Engineer: A phenylalanine stands out from a helix of our target, a Salmonella HTH luxR-type domain-containing protein, and both helices of a 66-residue minibinder gather around it.

The target sequence: MRRAKMNNPDKNKCIIVYSRHWSETFTIQGMYTLISPDTRVITCFSPDRLVESLSVYSTAPVILGILPHESIFLLSRLSPYLQQRHILLFGDEFNFVDRMAPFYFFKGDITFHAWKDKTIMKTRTILYDFLINKPLNRVPIQHIPVQPGVPDKDELIYHVNIYLCQMFLHHGVGENAGKVLLMLAYGFSTKEIARELGICTKTVSVYKYNGLALLGMETGSFNIYRGIIVRPVLQKYNYGEKSVKTGCSYNEKEINKSVIFHKEIKPITFPLSSNIAENDKI

The starting binder: SKIEKLERSFESQRRKYERMRKGLMEALAKAGGEERRRVEESIRELDDAMNFVYQDFLERKEELLS

This is the structural model for those sequences.
Amino acid sequence: MRRAKMNNPDKNKCIIVYSRHWSETFTIQGMYTLISPDTRVITCFSPDRLVESLSVYSTAPVILGILPHESIFLLSRLSPYLQQRHILLFGDEFNFVDRMAPFYFFKGDITFHAWKDKTIMKTRTILYDFLINKPLNRVPIQHIPVQPGVPDKDELIYHVNIYLCQMFLHHGVGENAGKVLLMLAYGFSTKEIARELGICTKTVSVYKYNGLALLGMETGSFNIYRGIIVRPVLQKYNYGEKSVKTGCSYNEKEINKSVIFHKEIKPITFPLSSNIAENDKI
Amino acid sequence: SKIEKLERSFESQRRKYERMRKGLMEALAKAGGEERRRVEESIRELDDAMNFVYQDFLERKEELLS
Repeated sequence: MRRAKMNNPDKNKCIIVYSRHWSETFTIQGMYTLISPDTRVITCFSPDRLVESLSVYSTAPVILGILPHESIFLLSRLSPYLQQRHILLFGDEFNFVDRMAPFYFFKGDITFHAWKDKTIMKTRTILYDFLINKPLNRVPIQHIPVQPGVPDKDELIYHVNIYLCQMFLHHGVGENAGKVLLMLAYGFSTKEIARELGICTKTVSVYKYNGLALLGMETGSFNIYRGIIVRPVLQKYNYGEKSVKTGCSYNEKEINKSVIFHKEIKPITFPLSSNIAENDKI
Repeated sequence: SKIEKLERSFESQRRKYERMRKGLMEALAKAGGEERRRVEESIRELDDAMNFVYQDFLERKEELLS
């Protein structure tokens, strides 16, 4: 019989906290000090410290203040340490890539909290619930990544993007809407998409709005650019290297502007089309 | 007692804030150019973060008093 010792969260409780933005780590620690002063909060201000802490506290719940779309190489590095762990991700907002990419790397309970949408009371409730609740059985992604190994960075991003395109189908995005979304993500205009697909611009707009809604995304061009597929130029962590402190610089907006107006990544007749055809299209 | 415990917890966080802010002000005094701008933004981020914790403290205190 499992009459586990219930509701003693302030004993043996240890939470690991890392954020790309150190002030968020400070905020979470401060809120936990108010919620449960006896809980040990292990604050990590670098990826190396995070990995070390995960190794030492192998079962501790983890709070990550990162945006997955820009953190693919960090997630890859963390993957062996985050399997079967209770994870809370927080950030300003989470687009489709942000919500799906972690499931490429981990099997486990992942909860998302966006600062943009939450009051202080809701944030406190989420942090308290994370402290006391058992890991939730979210519907985990059953996709098992290809053999363990360290593919080169381009190969890793390619496989993550294949996975993300497969997730279009799980969101009800059909083949035509999926093609429109991918071309929008690569910076094609509505007119260019209409010409390429042989449809009118009103039809492209319908696919755009319906597709973005199915992915739970707003229609802003910046969200489209960063929220549908993983982009190498947006990554804030280096592949196979330690910390990338310069990757957290204020130059992010300049880089994003440059890439948004530059069509370096061609639209792809992507495995999305062929993979979906196995069972029906996106 | 719960209010006193809450106030002690907040005071502990306030002291951490003051230590961090002092360090940033010292860095600001030494910084020039782009580094100075980054330190100024870090101070603003710290102040915003502490204000968030302070508002949470006020809400918790109000709940305990009612």

How do they meet?

Analyst: Every structure and outcome here is computed rather than measured, however plausible it sounds. That phenylalanine is the target's F26. The binder follows the target helix from W22 to L34 and also reaches a second helix carrying I120 and R124.

Engineer: The first trial combines R38H, E45G and F52M. Is the prediction an improvement or a regression?

Analyst: A large regression, with no reliable binding mode. All three lie in binder helix 2. R38 makes no lasting contact, E45 grazes the target's W22 and S23, and F52 rests against its T27, M31 and I120. Losing that ring could hurt, as could a helix-loosening glycine, but their effects cannot be separated.

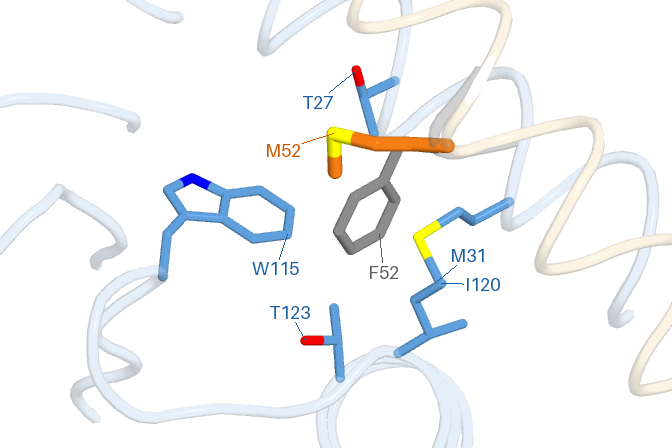
F52M near target T27, M31 and I120, with the old side chain gray, the new one orange and target residues blue. Each close-up shows one of several predicted models, with close polar atoms joined by dashes; some don't hold up in repeat predictions, and the text doesn't count them.

Engineer: Does F52Y alone improve predicted binding, or is it a liability?

Analyst: It's a severe liability here, leaving the placement uncertain. Tyrosine keeps the ring and adds a hydroxyl, which may find no partner as this parent sits on the target.

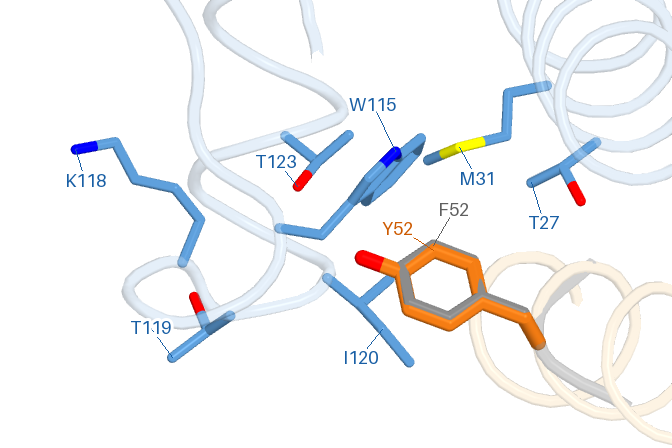
F52Y among target T27, M31, I120 and T123.

Engineer: Give a verdict on Q13Y, R38K and A49S together: tighter, looser or the same?

Analyst: Predicted tighter, so this becomes the parent. In helix 1, Y13 keeps glutamine's hydrogen bond to the target's F26 backbone and its packing against F26 and G30, where a broad ring may suit the surface glycine leaves open. In helix 2, A49 leaned on target S23 and F26, whereas S49 hydrogen-bonds to the S23 backbone and T27. K38 stays clear of the target.

The binder also moves: its V53 reaches L34, its S9 loses a hydrogen bond to T33, and its M50 leaves F26. The credit belongs to the set.

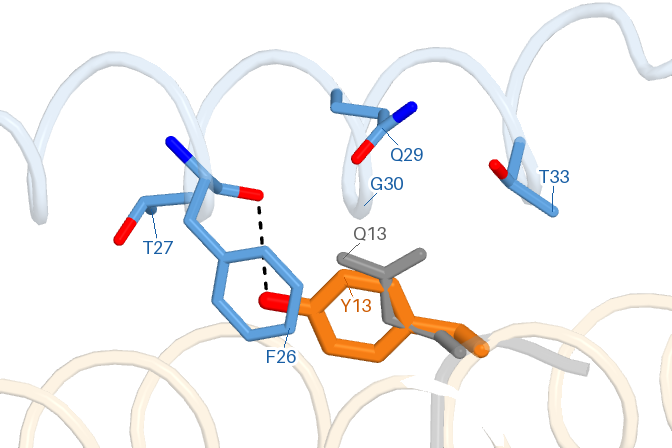
Q13Y beside target F26, G30 and T33.

Engineer: Does S49P make it a weaker binder?

Analyst: Yes, far weaker in the prediction, with no convincing pose. Proline cannot supply serine's hydrogen bonds to target S23 and T27, and it probably distorts helix 2.

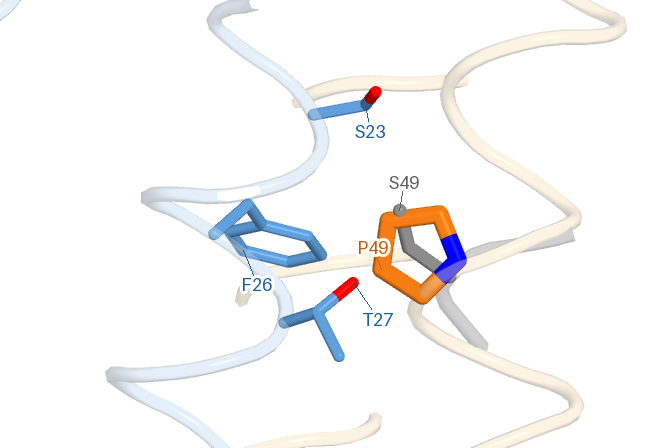
S49P next to target S23, F26 and T27.

Engineer: Is Y17D an improvement or a regression?

Analyst: A large predicted regression, without a dependable docking position. The binder's Y17, in helix 1, helps enclose target F26. A short, charged aspartate is likely a poor neighbor for that nonpolar ring.

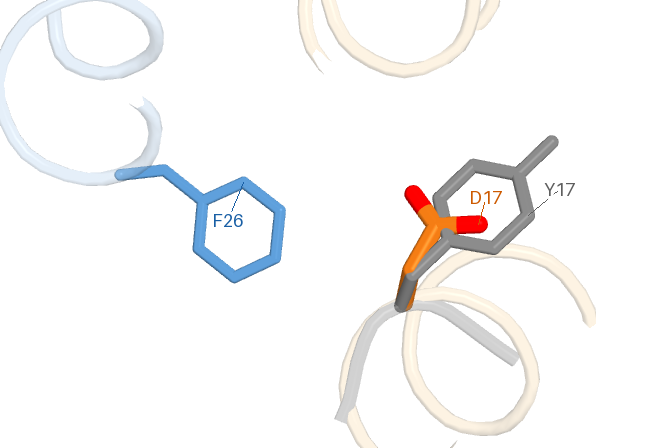
Y17D beside target F26.

Engineer: Does E7I help binding, or is it a liability?

Analyst: It's a predicted liability. Neither residue at this helix 1 position holds a contact with the target. The pose moves, but the contacts don't explain the loss.

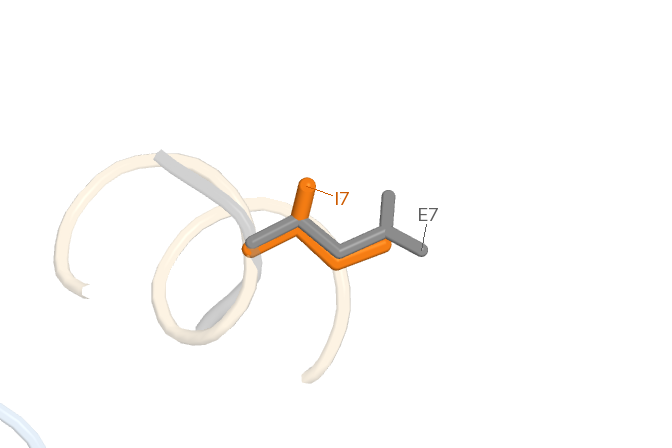
E7I, with no target residue near enough to draw.

Engineer: What is the verdict on L46F, D56L and E63K together?

Analyst: Much looser, as modelled, and no pose is trustworthy. In the parent's helix 2, L46 fits against target W22 and F26, while D56 and E63 form salt bridges with R124. The trial removes both acids, puts a positive charge near that arginine and may crowd the aromatic rings. Any of these could contribute.

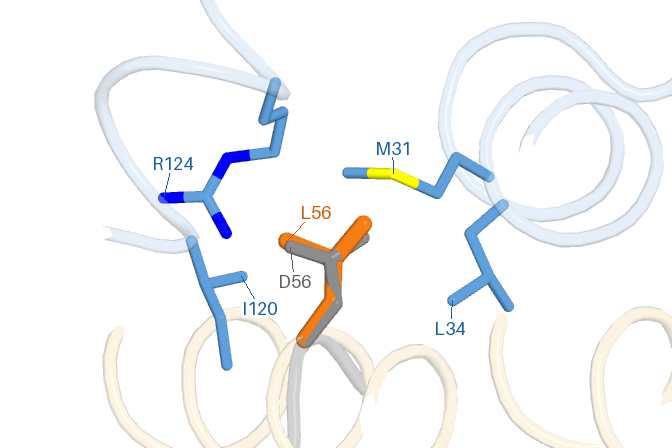
D56L near target M31, L34, I120 and R124.

Engineer: Does R60D weaken the binder?

Analyst: Yes, greatly, in a prediction that yields no firm placement. The binder's R60, in helix 2, lies against target R124, so an acid might seem a better match. But R60 also hydrogen-bonds to the L34 backbone. Aspartate can neither reach as far nor donate that bond, which may outweigh relieving the repulsion.

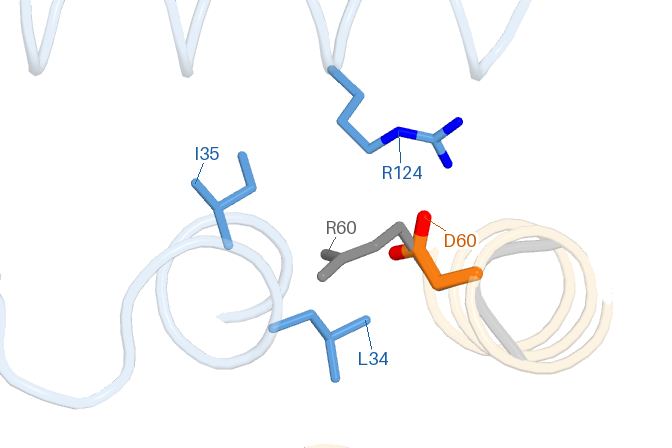
R60D near target L34, I35 and R124.

Engineer: Y13Q restores the starting residue. Improvement or regression?

Analyst: A large computed regression, with the binding mode now in doubt. Glutamine made the same kinds of contact with target F26 and G30 in the starting design, so contacts alone don't explain it. With K38 and S49 present, the fit seems to depend on the tyrosine.

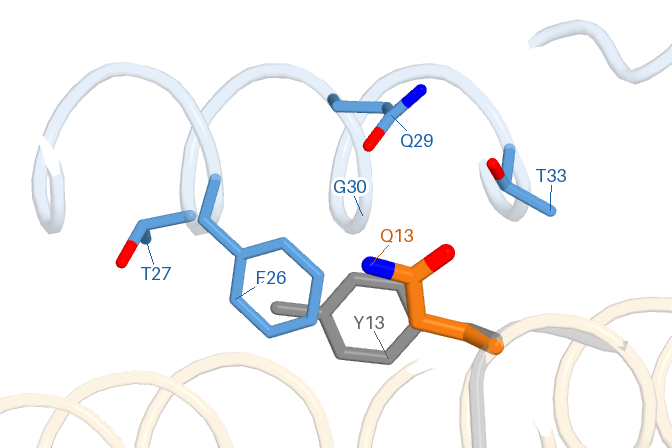
Y13Q beside target F26, G30 and T33.

Engineer: On the current parent, does F52Y improve binding, or is it a liability?

Analyst: It improves predicted binding and is carried forward. In this parent, F52 already reaches target W115 and T123. Y52 keeps the packing on T27, M31 and I120, gives up W115 and hydrogen-bonds to T123 as the pose adjusts. The intervening substitutions may have brought the hydroxyl within reach of a partner, which would explain the opposite result on the starting design.

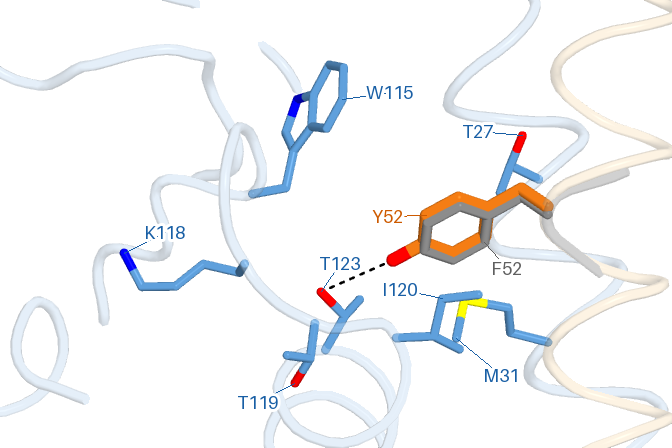
F52Y among target T27, M31, W115, I120 and T123.

Engineer: Tighter, looser or the same with E45R, D48N and R60L?

Analyst: Predicted far looser, with no credible pose. In the parent's helix 2, E45 hydrogen-bonds to target W22, D48 has no stable contact, and R60 bonds to the L34 backbone. Leucine cannot replace that last bond, echoing R60D, but this trial doesn't isolate it.

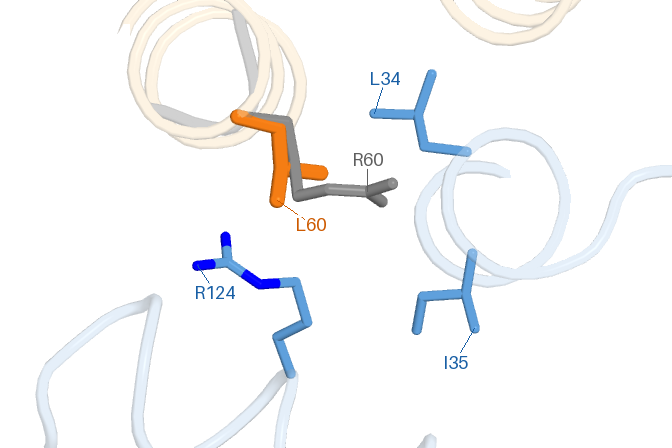
R60L near target L34, I35 and R124.

Engineer: Does Y13P make the binder weaker?

Analyst: Yes, much weaker by prediction. Proline touches target G30 and T33 but loses the packing and hydrogen bond with F26, and may bend helix 1. The binder resettles: its K16 bonds to Q29, its S49 and M50 meet F26, and its L6 leaves L34. The new contacts apparently cannot compensate.

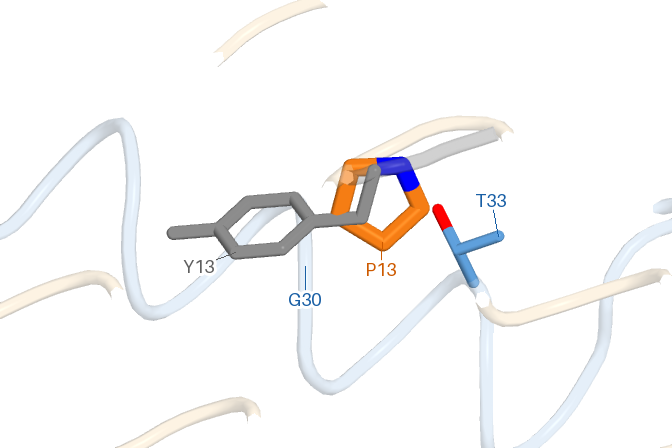
Y13P beside target G30 and T33.

Engineer: Is E59D an improvement or a regression?

Analyst: Neither; it is predicted to perform on par, and the parent stays. E59, in helix 2, rests on target I120 and pairs with R124, while the shorter aspartate only brushes R124. The binder's D56 and E63 may satisfy that arginine well enough.

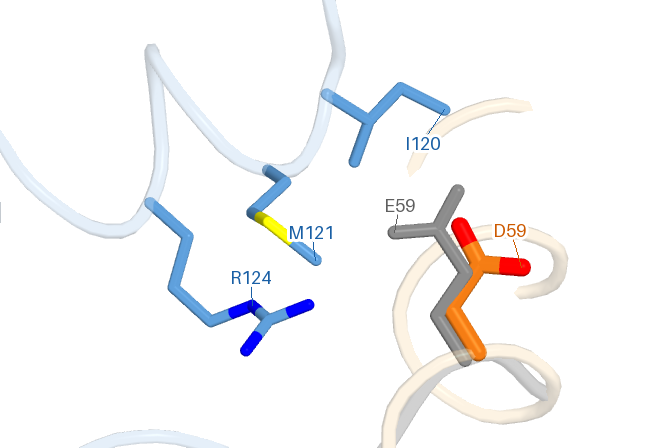
E59D near target I120, M121 and R124.

Engineer: Does E45R alone help, or is it a liability?

Analyst: Neither; it's computed to be neutral and isn't kept. The hydrogen bond to target W22 gives way to glancing contact with H21, W22 and S23, so it looks dispensable. That points to R60L, D48N or the combination for the earlier loss.

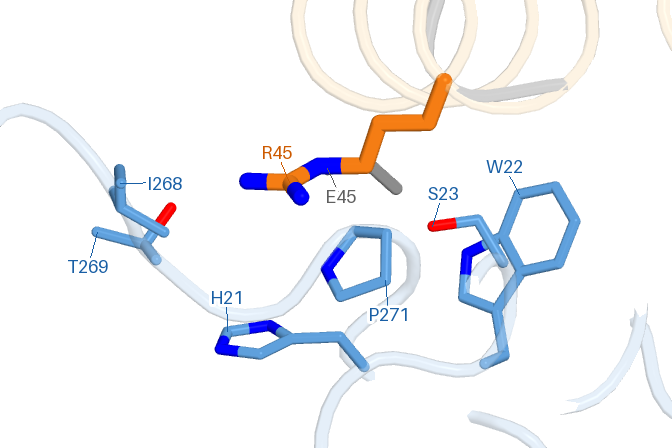
E45R near target H21, W22 and S23.

Engineer: And the verdict on D56L alone?

Analyst: Looser, in the prediction. Leucine keeps aspartate's packing on target L34 and I120 and adds M31 and R124, but cannot form the salt bridge. As the binder shifts, its S9 bonds to the T33 backbone and its F57 meets L34. However, E59 loses its own bridge to R124, and R60 lets go of both L34 and R124. The aspartate seems to organize this polar cluster.

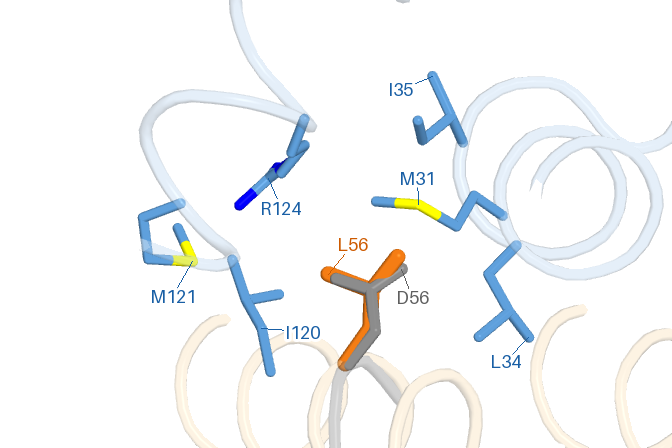
D56L among target M31, L34, I120 and R124.

Engineer: Which design comes out best?

Analyst: The one carrying Q13Y, R38K, A49S and F52Y. It is predicted to bind far better than the start, with a confidently modelled interface.

Its sequence: SKIEKLERSFESYRRKYERMRKGLMEALAKAGGEERRKVEESIRELDDSMNYVYQDFLERKEELLS

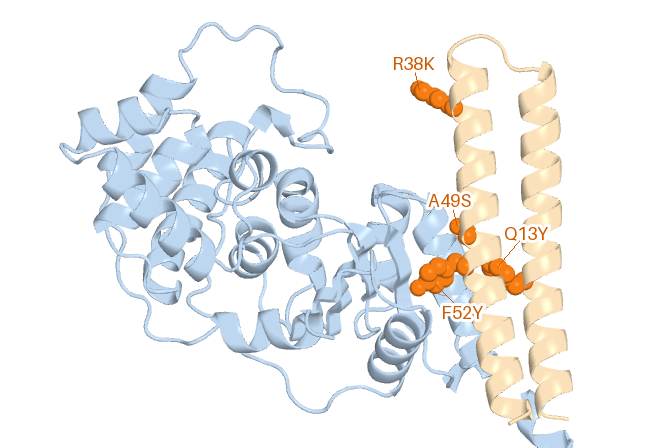
The final complex, with the target pale blue, the binder pale orange and side chains that differ from the start as orange spheres.

Engineer: So what does this target want from a binder?

Analyst: The predictions favor aromatic and nonpolar cover around target F26, from binder Y13 and Y17, joined in the model by M20 and L46. They favor a small hydrogen-bonding residue at binder position 49, facing S23 and T27, although serine's gain was never isolated. Tyrosine suits position 52, provided the pose lets it reach T123. Near target R124, they favor an acid at binder position 56 and a long hydrogen-bond donor, arginine, at 60 for the L34 backbone.

Binder positions 45 and 59 tolerate the single substitutions tried. The predictions argue against proline in the contact helices, an acid at 17 or 60, and trading the salt bridge at 56 for more hydrophobic packing.